The starting design is a 65-residue minibinder with two helices and two short strands, set against a 4-hydroxybenzoyl-CoA thioesterase from Alphaproteobacteria.

Starting binder: RMVIMTKEEYLKVFLNSNRPYLSPDGKPVKAVKNLTPEELEEFIKEVESDYEKFKKIMEEAKKNQ

Target: MLILHRTCLSEWIDFNGHMRDAYYVLLVSFANDQTMDELGMGPTYLKAQGRTLYNIDTRIRYMKEAHNGDPLRVEMRLIDADDKRLHLHSMIYHDDSNDALAVNESIMMHVNQNKGPASEAFPDNVAQLVAARRVRDGNHEPHHRVGAVGLMRK

All structures here are predictions, and the binding changes come from a model that scores them, with nothing measured.

Both binder helices lie against the target helix running from D124 to N139. The first contributes Y10, V13 and F14. The second adds K53, F54 and M58, along with E46 and D50, which form salt bridges to target R136. The binder's N-terminal loop hydrogen bonds to target Q128, while its strands and the loop before them meet the target's N-terminus and target E38.

Each mutant is made from the reference, the best design so far, which is initially the starting design. Residues belong to the binder unless marked as the target's.

## Mutant 1: P24D/F54Y

Loop residue P24 makes a backbone hydrogen bond to target H140, and F54 in the second helix rests on target Q128, A131 and A132. What do aspartate and tyrosine do in their places?

Result: Predicted affinity decreases, and the reference stays. D24 only grazes target H140, Y54 loses contact with target Q128, and the backbone hydrogen bond from M5 to that glutamine disappears. Either replacement could be responsible.

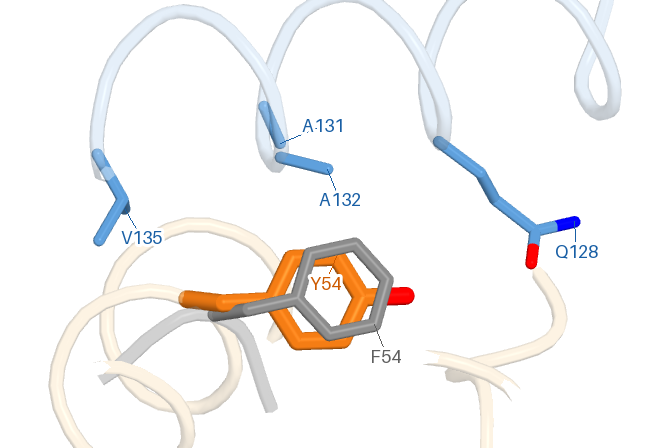
F54Y beside target Q128, A131, A132 and V135, with the old side chain gray, the new one orange and target residues blue. In every panel, a dashed line is a polar contact in that particular model; a bond that most other predictions lack is treated as absent in the text.

## Mutant 2: P20A

P20, in the first strand, lies against target I3. How does alanine compare?

Result: The modelled interaction gets stronger, and P20A is carried forward. A20 still touches target I3 and gains a backbone-to-backbone hydrogen bond with target M1. Elsewhere, K53 gains a hydrogen bond to target N139, and R19 loses contact with target L2. Proline lacks an amide hydrogen and restricts the backbone, so alanine probably lets this strand pair better with the target.

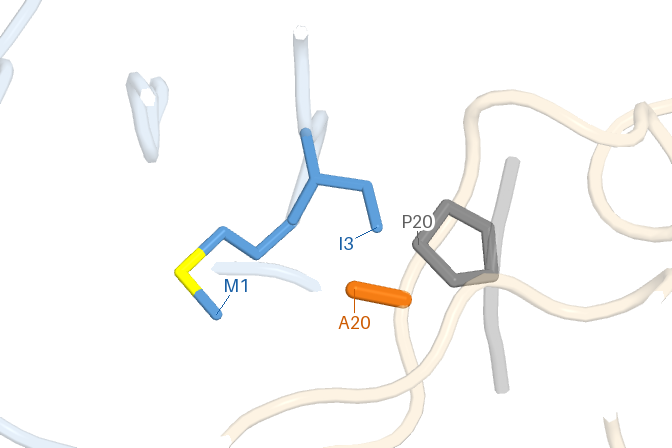
P20A with target M1 and I3.

## Mutant 3: V13D/A20Q

V13 in the first helix touches target L129, while A20 meets target M1 and I3. What happens when both become polar?

Result: The mutant scores far below the reference and is dropped. The model cannot place it reliably, so its contacts are unknown. Putting a charge against a leucine is a plausible cost, but glutamine may also crowd the strand.

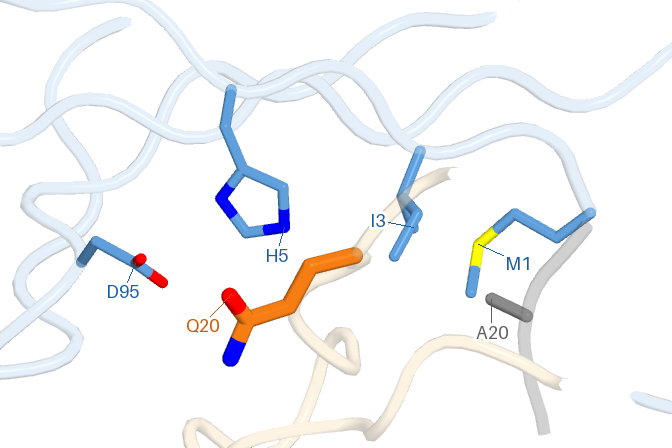
A20Q laid onto the reference pose, near target M1, I3, H5 and D95.

## Mutant 4: R19F

Loop residue R19 forms a salt bridge with target E38 and sits near the positive charge of target R133. What does phenylalanine do here?

Result: Predicted affinity increases, making this the new reference. F19 lies against target M1 and R133. N18 gains a backbone hydrogen bond to target E38, while K53 loses its bond to target N139. Removing the repulsion and adding a nonpolar ring probably outweigh the lost salt bridge.

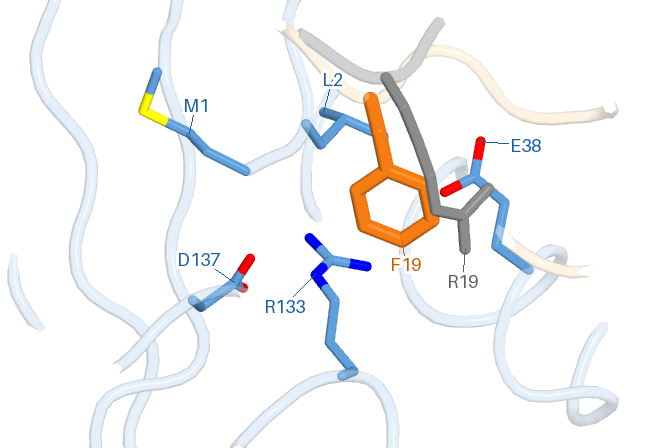
R19F among target M1, L2, E38, R133 and D137.

## Mutant 5: F43W

F43 in the second helix only brushes target R136. What is the effect of a larger ring?

Result: The modelled interaction gets weaker, so F43 stays. Tryptophan makes the same marginal contact, which leaves the loss unexplained.

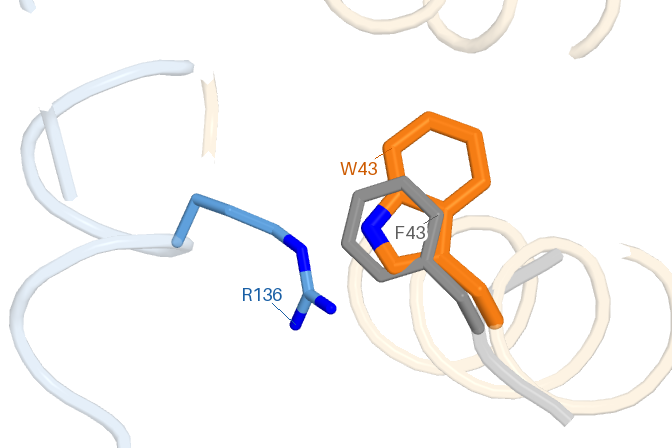
F43W near target R136.

## Mutant 6: R1G/P28L

R1 and P28 lie in loops, and neither touches the target consistently. Does changing them to glycine and leucine matter?

Result: The mutant scores above the reference, and both replacements are carried forward. G1 and L28 make no lasting contact with the target either, so contacts do not explain the gain. Altered charge or loop flexibility may contribute, but neither replacement can be credited alone.

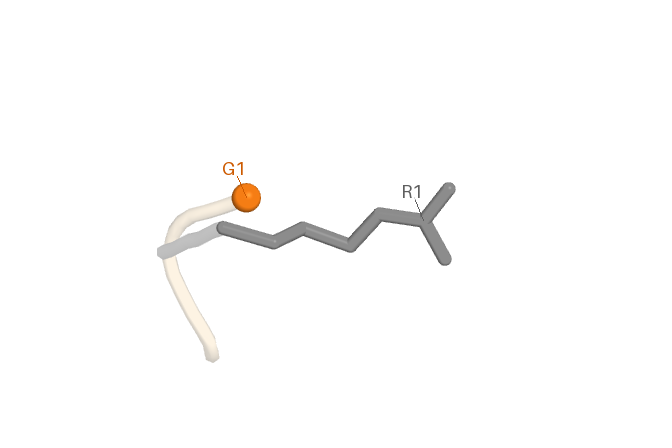
R1G, with no target residue near enough to show.

## Mutant 7: F54Y

F54 sits against target Q128, A131 and A132. What does adding a hydroxyl do when it is the only change?

Result: Predicted affinity decreases sharply, and F54 is retained. Y54 keeps those neighbours and even hydrogen bonds to target Q128, while V29 gains contact with target I3. The contacts do not account for the drop. Possibly the hydroxyl sheds water at a cost on this alanine-lined surface, which would also fit mutant 1.

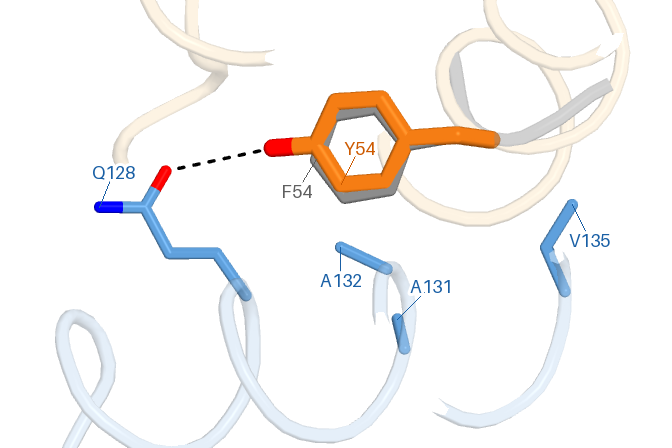
F54Y against target Q128, A131, A132 and V135.

## Mutant 8: M2L/E46S

M2 in the N-terminal loop touches target D124 and Q128, and E46 in the second helix forms a salt bridge with target R136. How do leucine and serine fare?

Result: The modelled interaction gets much weaker, and neither is kept. The new leucine reaches only target D124, and S46 offers target R136 hydrogen bonds in place of the salt bridge. Both losses may contribute.

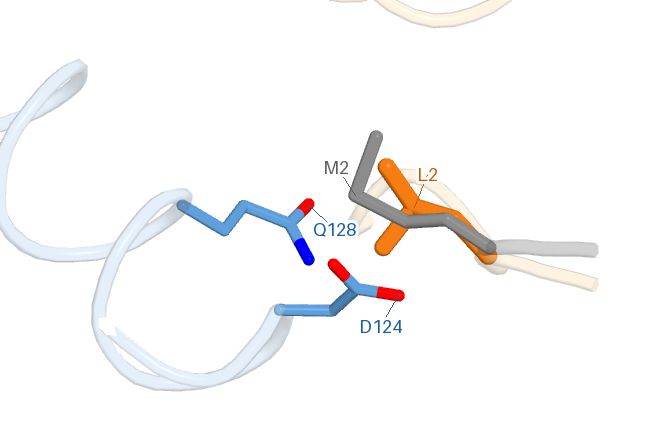
M2L beside target D124 and Q128.

## Mutant 9: V3K

V3, in the N-terminal loop, hydrogen bonds to target Q128 through its backbone. What follows from giving it a charged side chain?

Result: Predicted affinity is about the same, and the reference stays. K3 preserves the bond, though F14 loses contact with target R133. A position that acts through its backbone probably depends little on its side chain.

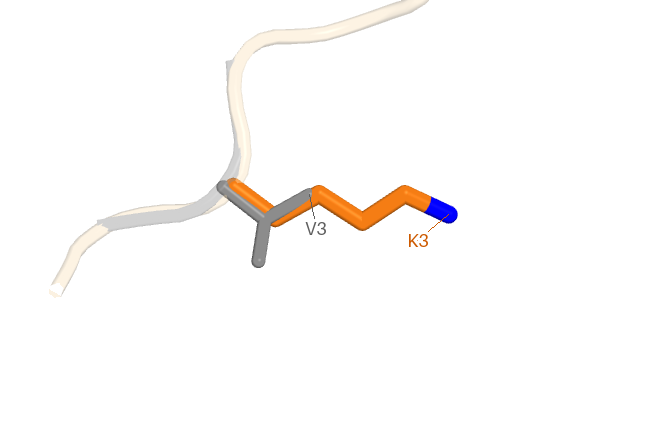
V3K, with no target residue close enough to appear.

## Mutant 10: N18Q

Loop residue N18 pairs its backbone with that of target I3 and makes a backbone hydrogen bond to target E38. What if its side chain grows by one carbon?

Result: This mutant scores below the reference and is set aside. Q18 keeps the pairing with target I3 and touches target Q34, but the bond to target E38 is gone. The longer side chain may shift the loop unfavorably.

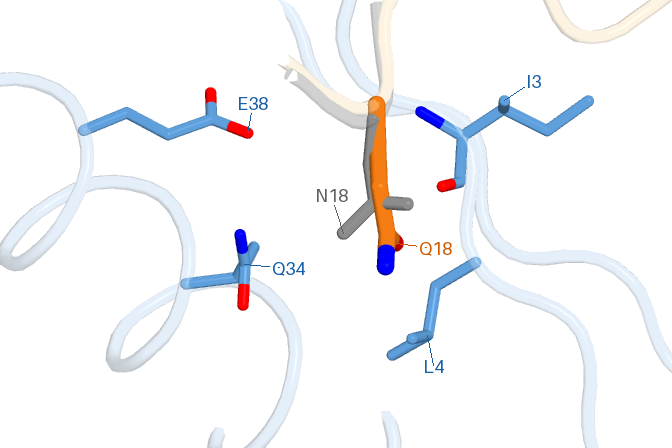
N18Q with target I3, L4, Q34 and E38.

## Mutant 11: V47L

V47 in the second helix leans on target R136. How does the larger leucine compare?

Result: The modelled interaction is essentially unchanged, so V47 stays. L47 still touches target R136, and D50 now nestles against that arginine too. Y10 gains a hydrogen bond to the backbone of target A132, F19 reaches target L2, and N18 loses its bond to target E38. These shifts appear to cancel out.

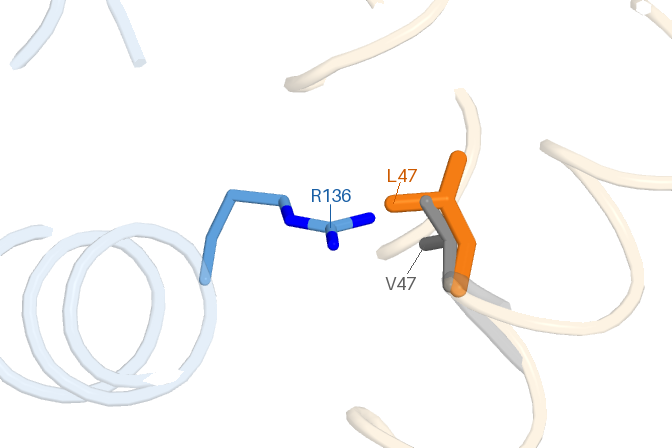
V47L next to target R136.

## Mutant 12: K53E

K53 in the second helix lies against target V135. What does reversing its charge do?

Result: Predicted affinity decreases greatly, and K53 is kept. The binder adopts a different pose, with E53 just skimming target R136. Lysine's long carbon chain may suit the valine, and another acid near E46 and D50 may upset the local charge balance. The changed pose makes either explanation uncertain.

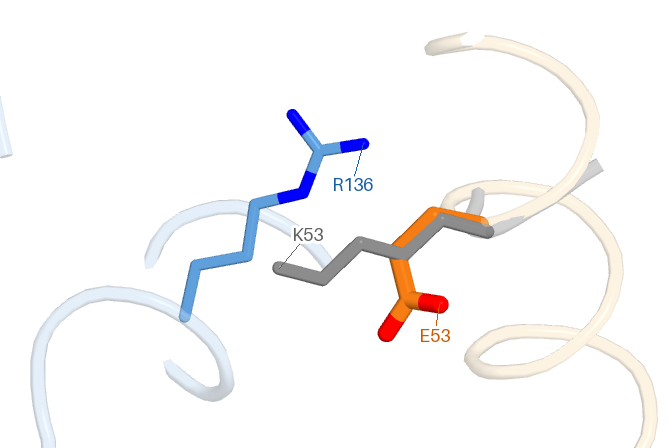
K53E near target R136, with the reference binder laid onto the mutant's pose.

## Mutant 13: E46S

E46 pairs its charge with target R136. What does serine do here with M2 left in place?

Result: The modelled interaction gets weaker, and the reference stands. S46 hydrogen bonds to target R136 through backbone and side chain, D50 settles against that arginine, and L22 gains contact with target M1. These apparently cannot replace the salt bridge. The larger drop in mutant 8 suggests that M2L adds its own cost there.

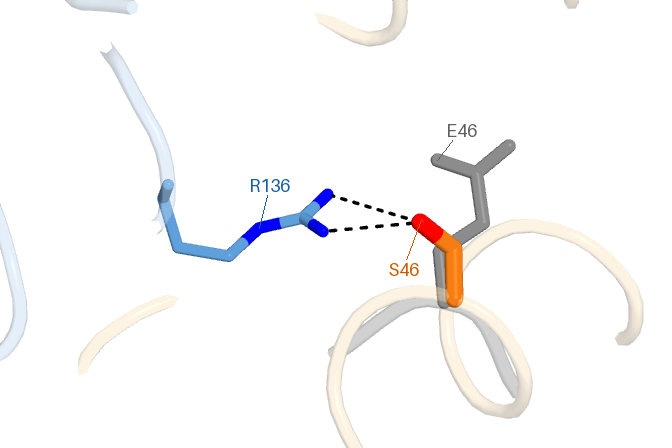
E46S beside target R136.

## Mutant 14: F43W

F43 still makes only glancing contact with target R136. How does tryptophan fare now that the reference includes R1G/P28L?

Result: It again scores below the reference and is discarded. W43 gains no firmer contact, so the cause may lie in how the bulky ring fits within the binder.

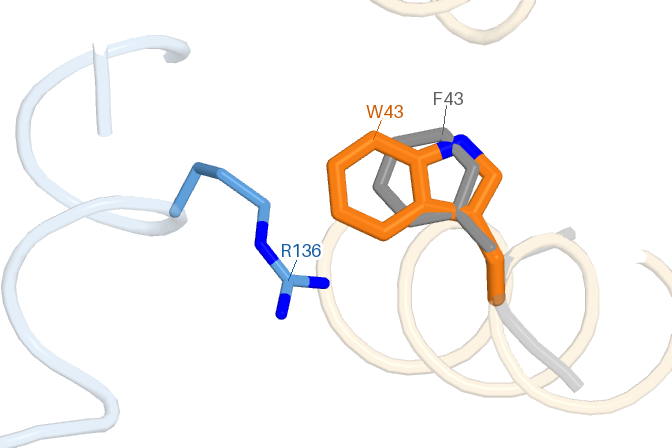
F43W alongside target R136.

## Mutant 15: M2H

M2 spans target D124 and Q128 from the N-terminal loop. What happens with histidine?

Result: Predicted affinity decreases, so methionine remains. H2 hardly reaches target D124 and loses target Q128. Since leucine also loses that contact, methionine's long, flexible chain seems better suited to lying along this helix.

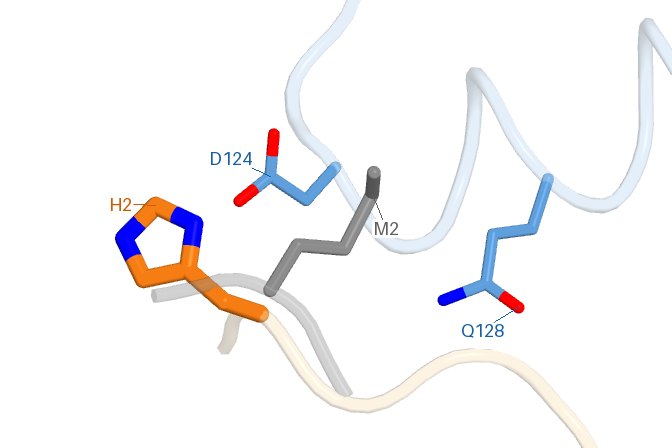
M2H with target D124 and Q128.

## Mutant 16: F14L/M58Q

F14 in the first helix covers target A132, R133 and R136, and M58 in the second touches target Q128. What do leucine and glutamine do in their places?

Result: The mutant scores far below the reference and is not kept. No dependable placement emerges, so new contacts cannot be assigned. Losing a central aromatic ring could leave a gap, but its effect cannot be separated from that of M58Q.

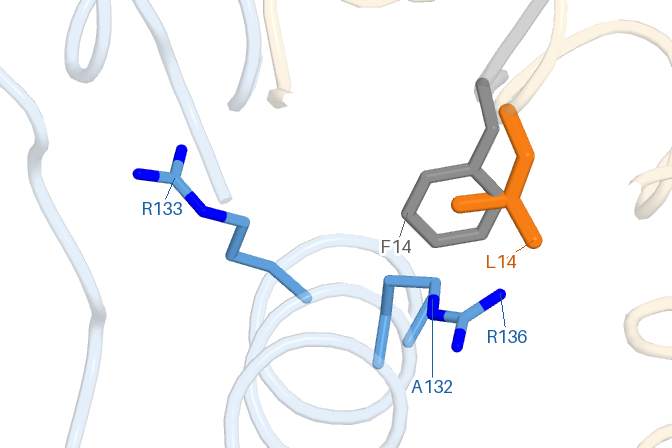
F14L laid onto the reference pose, with target A132, R133 and R136.

## Mutant 17: F19Y

Loop residue F19 rests against target M1 and R133. What does a hydroxyl do on this ring?

Result: Predicted affinity holds roughly steady, and F19 stays. Y19 keeps those contacts and also touches target E38. The charged surroundings probably accommodate a hydroxyl more easily than the surface beneath F54 does.

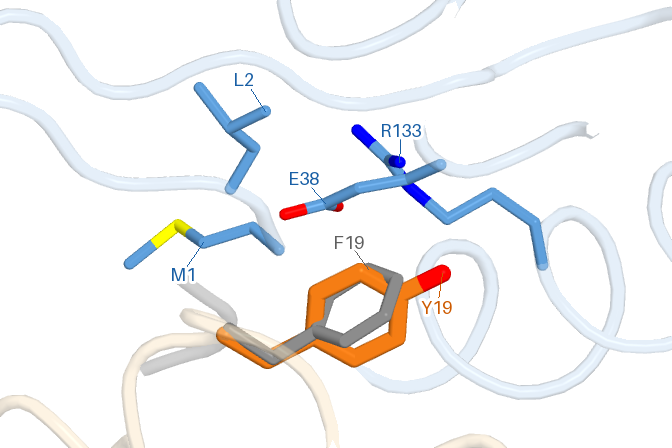
F19Y among target M1, L2, E38 and R133.

## The best design and what the target wants

The best design carries R1G/R19F/P20A/P28L. It scores far above the starting design, and its interface is predicted with confidence.

Final binder: GMVIMTKEEYLKVFLNSNFAYLSPDGKLVKAVKNLTPEELEEFIKEVESDYEKFKKIMEEAKKNQ

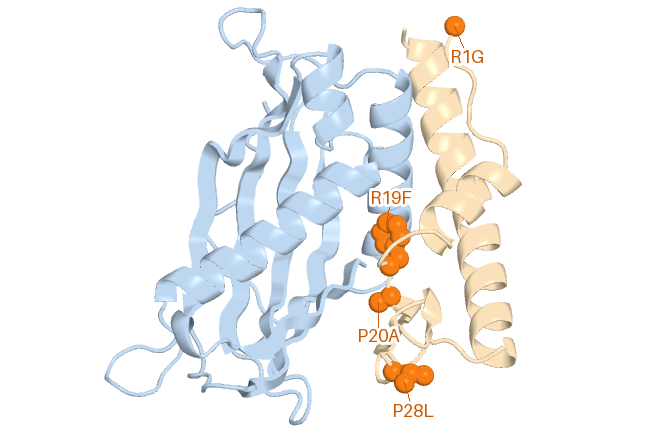
The final complex, with the target pale blue, the binder pale orange and side chains that differ from the start as orange spheres.

At the target's N-terminus, the predictions favor backbone pairing: N18 with target I3, and A20 with target M1. Alanine is preferred to proline at position 20, and asparagine to glutamine at 18. Position 19, beside target R133, does better with an uncharged aromatic ring than with arginine, and phenylalanine and tyrosine serve about equally.

Along the target helix, they favor flexible methionine at position 2, phenylalanine at 54 over target A131 and A132, lysine at 53 beside target V135, and glutamate at 46, joining D50 in salt bridges to target R136. The backbones of V3 and M5 engage target Q128. V13, F14 and M58 supply nonpolar contact and look worth keeping, although they are changed only in paired replacements. V3K and V47L make little difference, and the predicted benefit of R1G/P28L has no evident source at the interface.

The predictions argue against a hydroxyl on F54, an acid at position 53, serine at 46, histidine at 2 and tryptophan at 43. They do not reward added hydrogen bonds as such: backbone pairing at the strand accompanies a gain, whereas the bonds offered by Y54 and S46 come with lower predicted affinity.